The target is a bacterial PIG-L family deacetylase: MVAAHPDDEVLGCGGTMARLAEEGHDVHVLILAEGLTSREIKRDRESKLSELNSLSNDANKANLSLGVKTVELYDFPDNRMDSIDRLDVIKVVERKIDVIGPSVIFTHFGNDLNVDHRITNDAVVTACRVYPNQVVEELFFFEVASSTEWQISPNFGSFQPNVYYKLSLQQMEKKKNALSIYESEMRPFPHARSIEAIEALGKWRGANIGYSFAEAFVVGRLIR

The starting nanobody, numbered sequentially rather than by antibody convention, is: QVQLQESGGGLVQAGGSLRLSCAKSGRGFIPSIMGWFRQAPGKEREFVAAIYWFSGRTNYADSVKGRFTILRDKGMNTAYLQMNSLEPEDTAVYYCAAREGITVTVGQDFFWGQGTQVTVSS

Backbone model:
């Protein structure tokens, strides 16, 4: 699982990560950019470090509640990953692939309003390029509420899912509880980042395939 | 295996300057933070300065703020500590430290160099 910002991993894949962990898979999360830079600038001393530790603690709590095995955060500049060499982002993703040896990766859908989501998609796709010894056999792209659906670019297709992960009620509840741990990132309904809107999205994606709940993805590549 | 190699230490007169270097070697290690700690004889190791590898943000201990500057060169995999207006109280062994991404465990994530001696005479 590769996400640009803290909470993107839960918004896109929280129920699926819970399901996969329950099924006995090792789920690992990599978060590239820090969310604090765009929200508040405090002193560059211990109080700033304290705030960073609080956000990493929230990310750990949220993902551990889903059964995630490891969470790793990097410090790429929030909403400014386009100011960073693409190779630096790619190398971080490649390092994680080398250490974990994953067969499946989930990341952002590429046609997304947020520049960091687009850069993350590009870096993951590049890191998953077919070489001898590439271990990644399945690549999926997720949507993020208040970002993916806000993209209206005419040059790329919209998020049109062709893979669905069915969720139990308990898995959907775990997703909602994990988002509540990120309380500072959530907004009240009718905002797209509300618990109510996220539950409605889970029901809608379930209804697309005749089930109560699902999370939806676009296939990047499957090797069979 | 990751290795951190410090250099640039030595003897300097009070008010003088030194520049420490920390070169990272070894495959695959990508830091999120690099920094410097120091230990004077009979004292605990203390934080001096740190730089976030990708954002370029810096933190300094109050005792060195305004006198020391931390820099990094991503191309050379090297962090630098420019130490100006050195005082006898700055005498210590200076250790380079580096960490990959932030995980659950605090303090366990740092890789350490072997240290370089800085001596400031009056």
């Amino acid at each position: 699982m590769v996400a640009a910002h803290p909470d993107d991993e839960v918004l896109g894949c929280g129920g699926t990560m819970a399901r996969l962990a329950e099924e006995g898979h090792d789920v690992h999360v990599l978060i590239l950019a820090e969310g604090l830079t765009s929200r508040e600038i405090k002193r560059d001393r211990e109080s700033k470090l304290s705030e960073l530790n609080s956000l990493s603690n929230d990310a750990n709590k949220a993902n551990l509640s889903l059964g995630v095995k490891t969470v790793e955060l990097y410090d790429f500049p929030d909403n400014r990953m386009d100011s960073i060499d693409r190779l630096d982002v790619i190398k971080v993703v490649e390092r994680k692939i080398d250490v974990i040896g994953p067969s499946v990766i989930f990341t952002h859908f590429g046609n997304d309003l947020n520049v960091d989501h687009r850069i993350t998609n590009d870096a993951v796709v590049t890191a998953c390029r077919v070489y001898p010894n590439q271990v990644v056999e399945e690549l999926f792209f997720f949507e993020v509420a208040s970002s993916t659906e806000w993209q209206i670019s005419p040059n790329f297709g919209s998020f049109q899912p062709n893979v669905y992960y069915k969720l139990s009620l308990q898995q959907m509840e775990k997703k909602k509880n994990a988002l509540s741990i990120y309380e500072s990132e959530m907004r009240p309904f009718p905002h797209a980042r509300s618990i109510e809107a996220i539950e409605a999205l889970g029901k809608w994606r379930g209804a697309n395939i005749g089930y109560s709940f699902a999370e939806a993805f676009v296939v990047g590549r499957l090797i069979r | 295996q990751v290795q951190l190699q410090e250099s640039g230490g030595g003897l300097v007169q009070a008010g003088g300057s030194l520049r420490l270097s920390c070169a990272k070697s070894g495959r695959g290690f990508i830091p999120s933070i690099m920094g410097w700690f120091r230990q004077a004889p009979g004292k605990e190791r203390e934080f001096v300065a740190a730089i976030y590898w990708f954002s370029g943000r810096t933190n300094y201990a109050d005792s060195v703020k305004g006198r020391f500057t931390i820099l990094r060169d991503k191309g050379m995999n090297t962090a630098y500590l420019q130490m100006n207006s050195l005082e006898p109280e700055d005498t210590a062994v200076y250790y380079c430290a580096a960490r990959e991404g932030i995980t659950v465990t605090v303090g366990q994530d740092f890789f350490w160099g072997q240290g370089t001696q800085v001596t400031v005479s009056s």

All structures and binding effects described here are computed, not measured.

The first trial puts tryptophan in place of the nanobody's Tyr52, leucine in place of Phe54 and Val104, and valine in place of Asn59. Tyr52 touches target Asp75, Phe54 a patch including target Tyr74, Phe76 and Val92, and Val104 target Asn60; Asn59 has no steady partner. Relative to the start, the predicted interaction is weaker. No reliable pose emerges, though losing the Phe54 ring may cost packing.

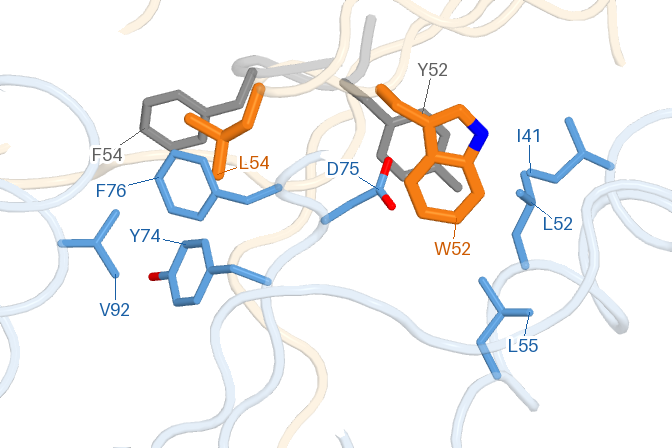
Leucine in place of Phe54 and tryptophan in place of Tyr52 near target Tyr74 to Phe76, with old side chains gray, new ones orange and target residues blue. Here and below, any dashes link polar atoms that lie close in one sampled model; the discussion ignores those that don't recur across predictions.

The second trial puts serine in place of Gly101 and leucine in place of Ile102, whose backbones in CDR3 hydrogen-bond to target Glu72 and Leu73, respectively. The computed verdict is better, making this the current lead. In a shifted pose, Ser101 packs against target Glu72 and bonds to the Leu73 backbone, while Leu102 adds packing against target Leu73 and Asp75. Together they probably fit this target strand more closely.

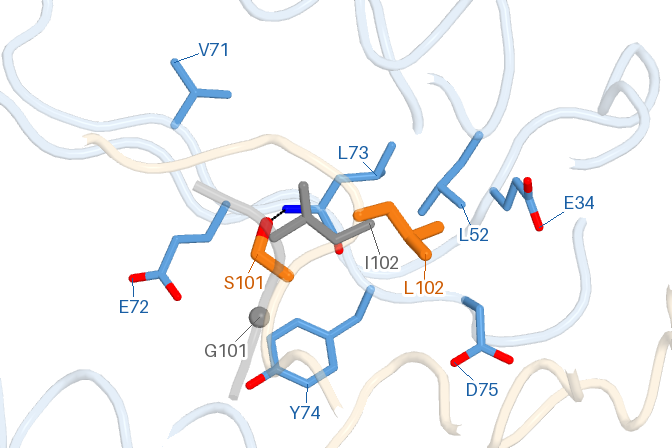
Serine in place of Gly101 and leucine in place of Ile102, beside target Glu72 to Asp75.

Next come histidine in place of Arg57, phenylalanine in place of Ser101 and valine in place of Leu102, altering a salt bridge to target Glu34 and both strand contacts. Modelled affinity stays about where it was. Phe101 reaches target Leu30 and Tyr74, perhaps offsetting the lost bridge, but nothing is carried forward.

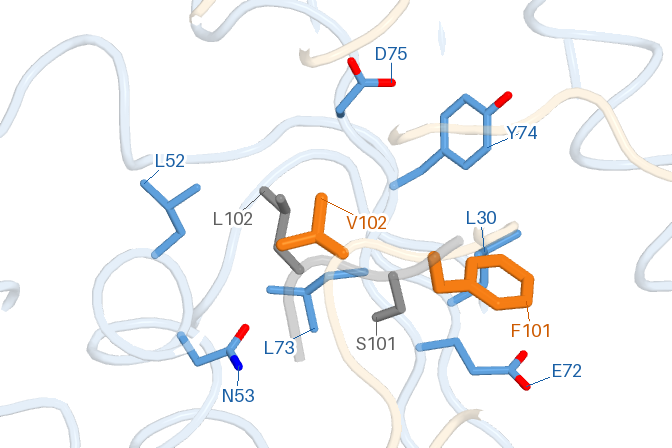
Phenylalanine in place of Ser101 and valine in place of Leu102, near target Leu30, Tyr74 and Asp75.

The fourth trial repeats the mutations at 101 and 102 with serine in place of Thr103, which touches target Ser56, Asn60, Val71 and Leu73. The predicted interaction is about as strong as that of the current lead, which stays. Ser103 bonds to target Asn60 and Leu73, but packing against target Val92 is lost, so gains and losses may cancel.

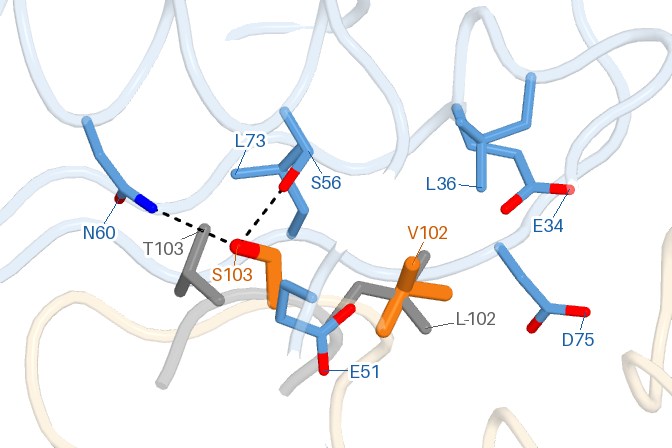
Valine in place of Leu102 and serine in place of Thr103, near target Asn60 and Leu73.

The fifth trial puts leucine in place of Pro31, which grazes target Tyr74, and aspartate in place of Ser55, which hydrogen-bonds to target Asp75 through backbone and side chain. The prediction is far worse, with no dependable pose. Repulsion between the two aspartates plausibly contributes.

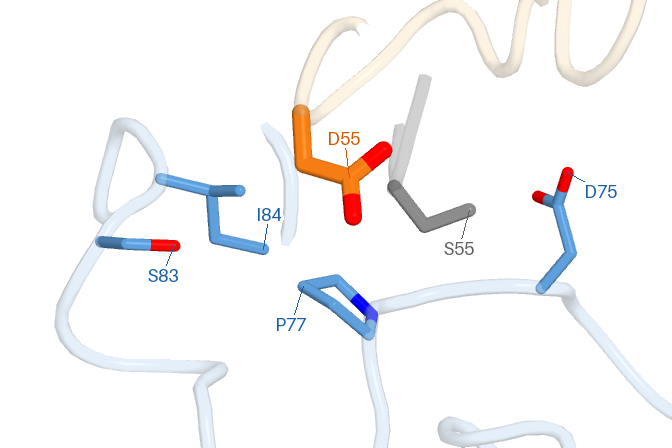
Aspartate in place of Ser55, near target Asp75 and Pro77.

The sixth trial combines tryptophan in place of Ser32, tyrosine in place of Ser55 and histidine in place of Leu102, all contacting the target between Leu73 and Asp75. Modelled affinity falls sharply. The binder's placement is uncertain, possibly because the rings crowd this stretch.

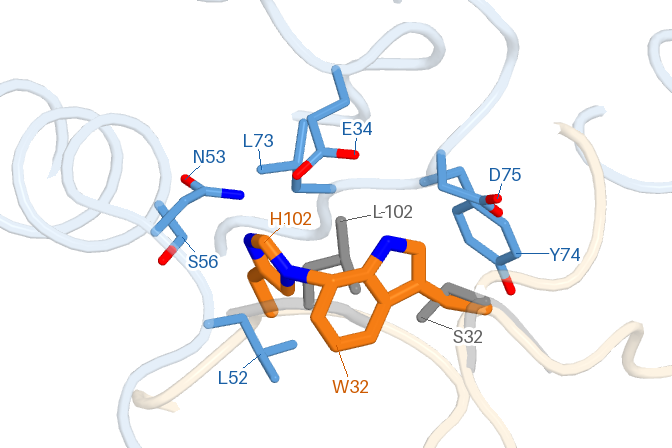
Histidine in place of Leu102 and tryptophan in place of Ser32, overlaid on the earlier pose near target Leu73 to Asp75.

The seventh trial puts leucine in place of Ile30, tyrosine in place of Phe54, glycine in place of Ser55 and arginine in place of Ser101. The originals line target Glu72 to Phe76, with Ile30 also reaching target Lys91 and Val92. Predicted binding is much weaker than for the current lead. Without a credible pose, the cause remains unassigned.

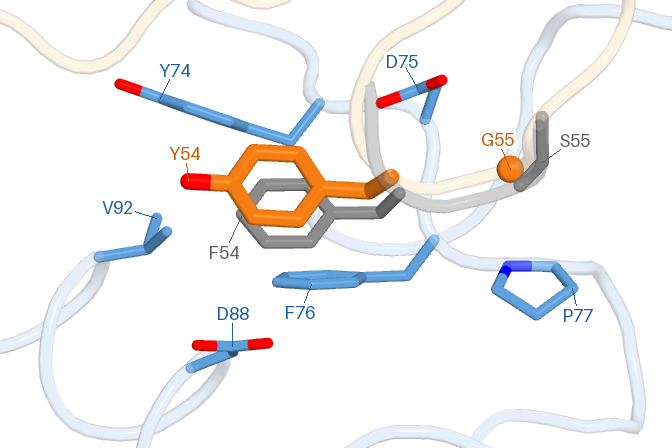
Tyrosine in place of Phe54 and glycine in place of Ser55, near target Asp75 and Phe76.

The eighth trial tests glycine in place of Tyr52, phenylalanine in place of Ser101 and threonine in place of Val104. Tyr52 now touches target Glu34, Ile41, Leu52 and Asp75, Ser101 holds the strand, and Val104 skims target Ser50 and Asn60. The computed verdict is better, and all three enter the current lead. The pose shifts, with Phe101 covering target Leu30 and Glu72 to Tyr74, and Thr104 hydrogen-bonding to target Glu72. Since earlier combinations containing Phe101 bring no gain, the new hydroxyl or the room freed at 52 may matter.

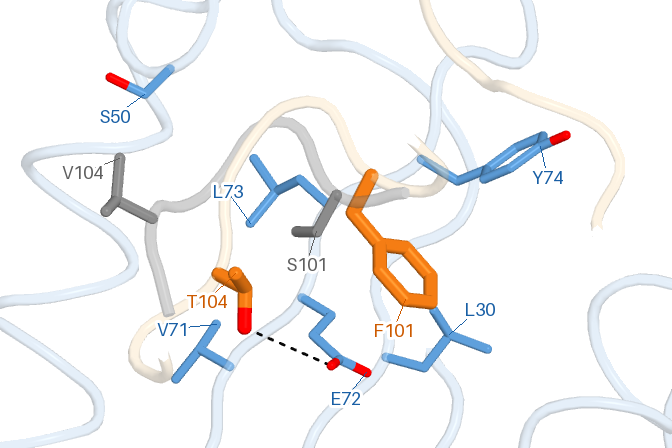
Phenylalanine in place of Ser101 and threonine in place of Val104, near target Leu30, Glu72 and Tyr74.

The ninth trial puts leucine in place of both Ile30 and Gly56, valine in place of Leu102 and serine in place of Thr103. Ile30 touches target Tyr74, Asp88 and Lys91, Gly56 has no steady partner, and the other two pair with the target's Leu73 backbone. Modelled affinity rises, and this becomes the current lead. The backbone bonds persist, Leu56 stays unengaged, and the binder's framework Lys74 gains salt bridges to target Asp85 and Asp88. Smaller CDR3 side chains may ease the fit, although no mutation is isolated.

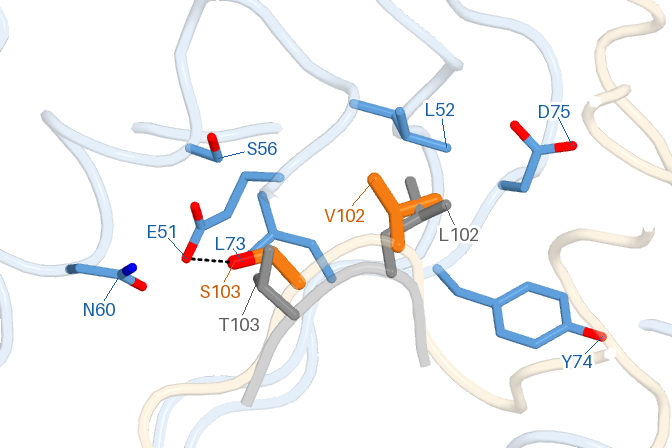
Valine in place of Leu102 and serine in place of Thr103, beside target Leu73 to Asp75.

The tenth trial introduces serine in place of Arg57, glutamate in place of Arg99 and proline in place of Phe101. Arg57 rests on target Leu36, Arg99 brushes target Leu49 and Ser50, and Phe101 covers the strand. The predicted interaction is far weaker, and no pose is convincing. Proline removes the aromatic surface and may distort the neighbouring backbone pairing.

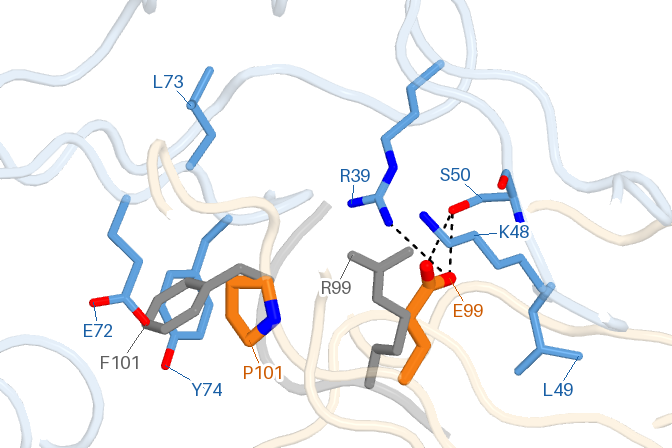
Proline in place of Phe101 and glutamate in place of Arg99, near target Leu49 and Glu72 to Tyr74.

The eleventh trial puts methionine in place of Ile51, histidine in place of Ser55 and Val102, and leucine in place of Ser103. Ile51 lacks a steady contact, while the others bond to target Asp75 or Leu73. The prediction is far worse. No trustworthy pose results, but larger side chains could obstruct these close backbone approaches.

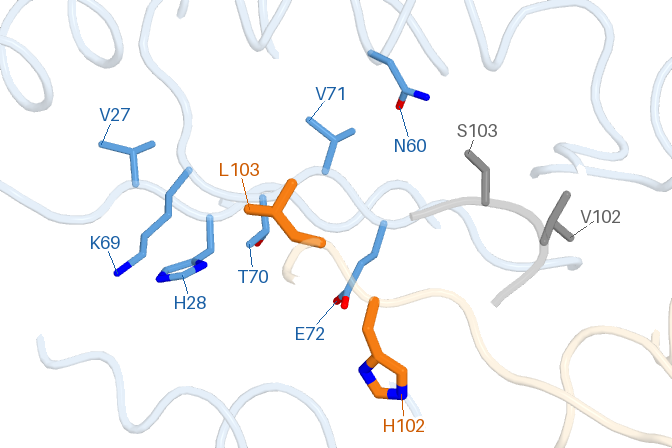
Leucine in place of Ser103 and histidine in place of Val102, overlaid on the earlier pose with target Asn60 and Lys69 to Glu72.

The twelfth trial tests leucine in place of Ile33, which lies against target Leu49 and Leu52, and aspartate in place of Ser103, a partner of target Leu73. Modelled affinity drops. Both positions lose those contacts, and the shifted CDR2 loses backbone bonds to target Asp75. A carboxylate near target Glu72 may be unfavorable, as may the altered branching at 33.

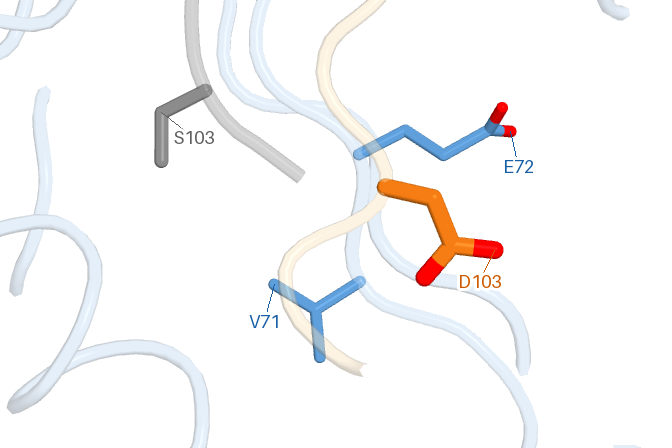
Aspartate in place of Ser103 near target Val71 and Glu72, with the old binder overlaid on the new pose.

The thirteenth trial puts glutamine in place of Phe29, aspartate in place of Asn59 and isoleucine in place of Arg99. Only Phe29 has a substantial contact, with target Arg95. Predicted binding is much weaker than for the current lead. Asp59 forms a salt bridge with target Lys42 and Ile99 meets target Glu40 and Ile41, but position 29 disengages and CDR3 loses some packing. The new contacts apparently cannot compensate.

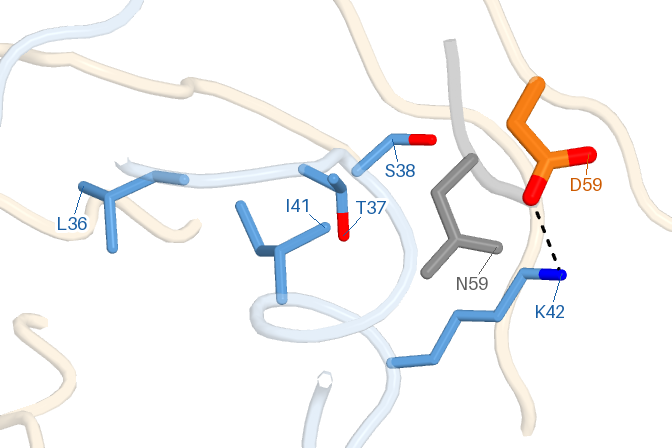
Aspartate in place of Asn59, near target Ser38 and Lys42.

The fourteenth trial has arginine in place of the binder's Leu30, which touches target Tyr74, Asp88 and Lys91, and methionine in place of Arg57, which touches target Leu36. The computed verdict is far worse. The pose is unresolved, though positive charge beside target Lys91 is one possible cause.

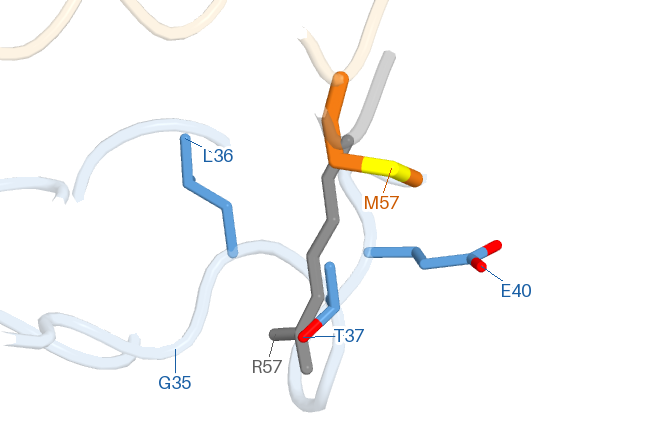
Methionine in place of Arg57, near target Leu36 and Thr37.

The fifteenth trial puts arginine in place of Ile33, lysine in place of Ser55, asparagine in place of Ser103 and histidine in place of Phe110. Ile33 and Phe110 share target Leu49, while the serines bond to target Asp75 and Leu73. Modelled affinity is far lower. Arg33 gains a salt bridge to target Glu51, and Asn103 and His110 keep their partners, but Lys55 loses target Asp75, which may be the decisive cost.

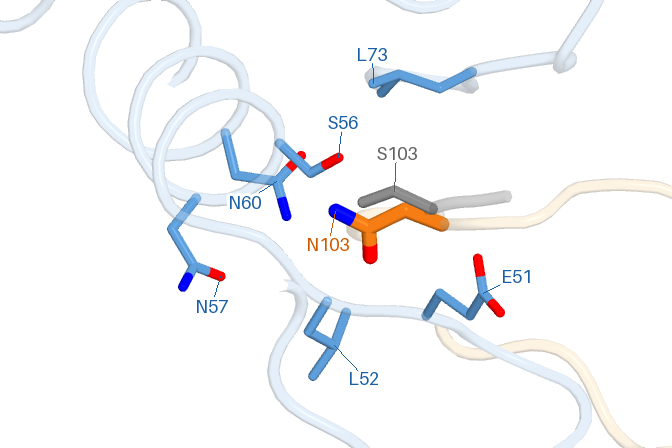
Asparagine in place of Ser103, near target Ser56 and Leu73.

The best design comes from the ninth trial and is predicted to bind far better than the start, with moderate confidence in its interface. It carries Leu30, Gly52, Leu56, Phe101, Val102, Ser103 and Thr104: QVQLQESGGGLVQAGGSLRLSCAKSGRGFLPSIMGWFRQAPGKEREFVAAIGWFSLRTNYADSVKGRFTILRDKGMNTAYLQMNSLEPEDTAVYYCAAREFVSTTVGQDFFWGQGTQVTVSS

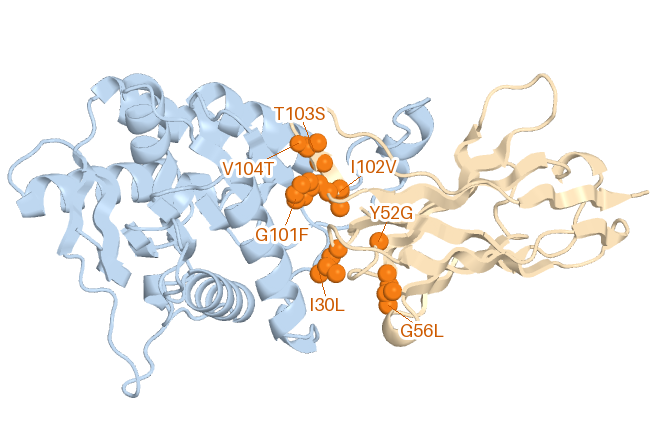
The final complex, with the target pale blue, the binder pale orange and side chains differing from the start as orange spheres.

The predictions favor a binder that follows target Val71 to Asp75 with backbone hydrogen bonds, supplied by Leu30, Trp53 to Ser55, Val102, Ser103 and Thr105. They favor an aliphatic residue at 102, small hydroxyl-bearing residues at 55, 103 and 104, and aromatic packing at 29, 54 and 101. Around this core, hydrophobic Ile33 and Phe110 cover target Leu49, Lys74 pairs with target Asp85 and Asp88, and Glu100 pairs with target Arg95. The predictions disfavor replacing Ser55, as well as proline at 101, histidine at 102 and charge at 30 or 103, although each is tested only alongside other mutations.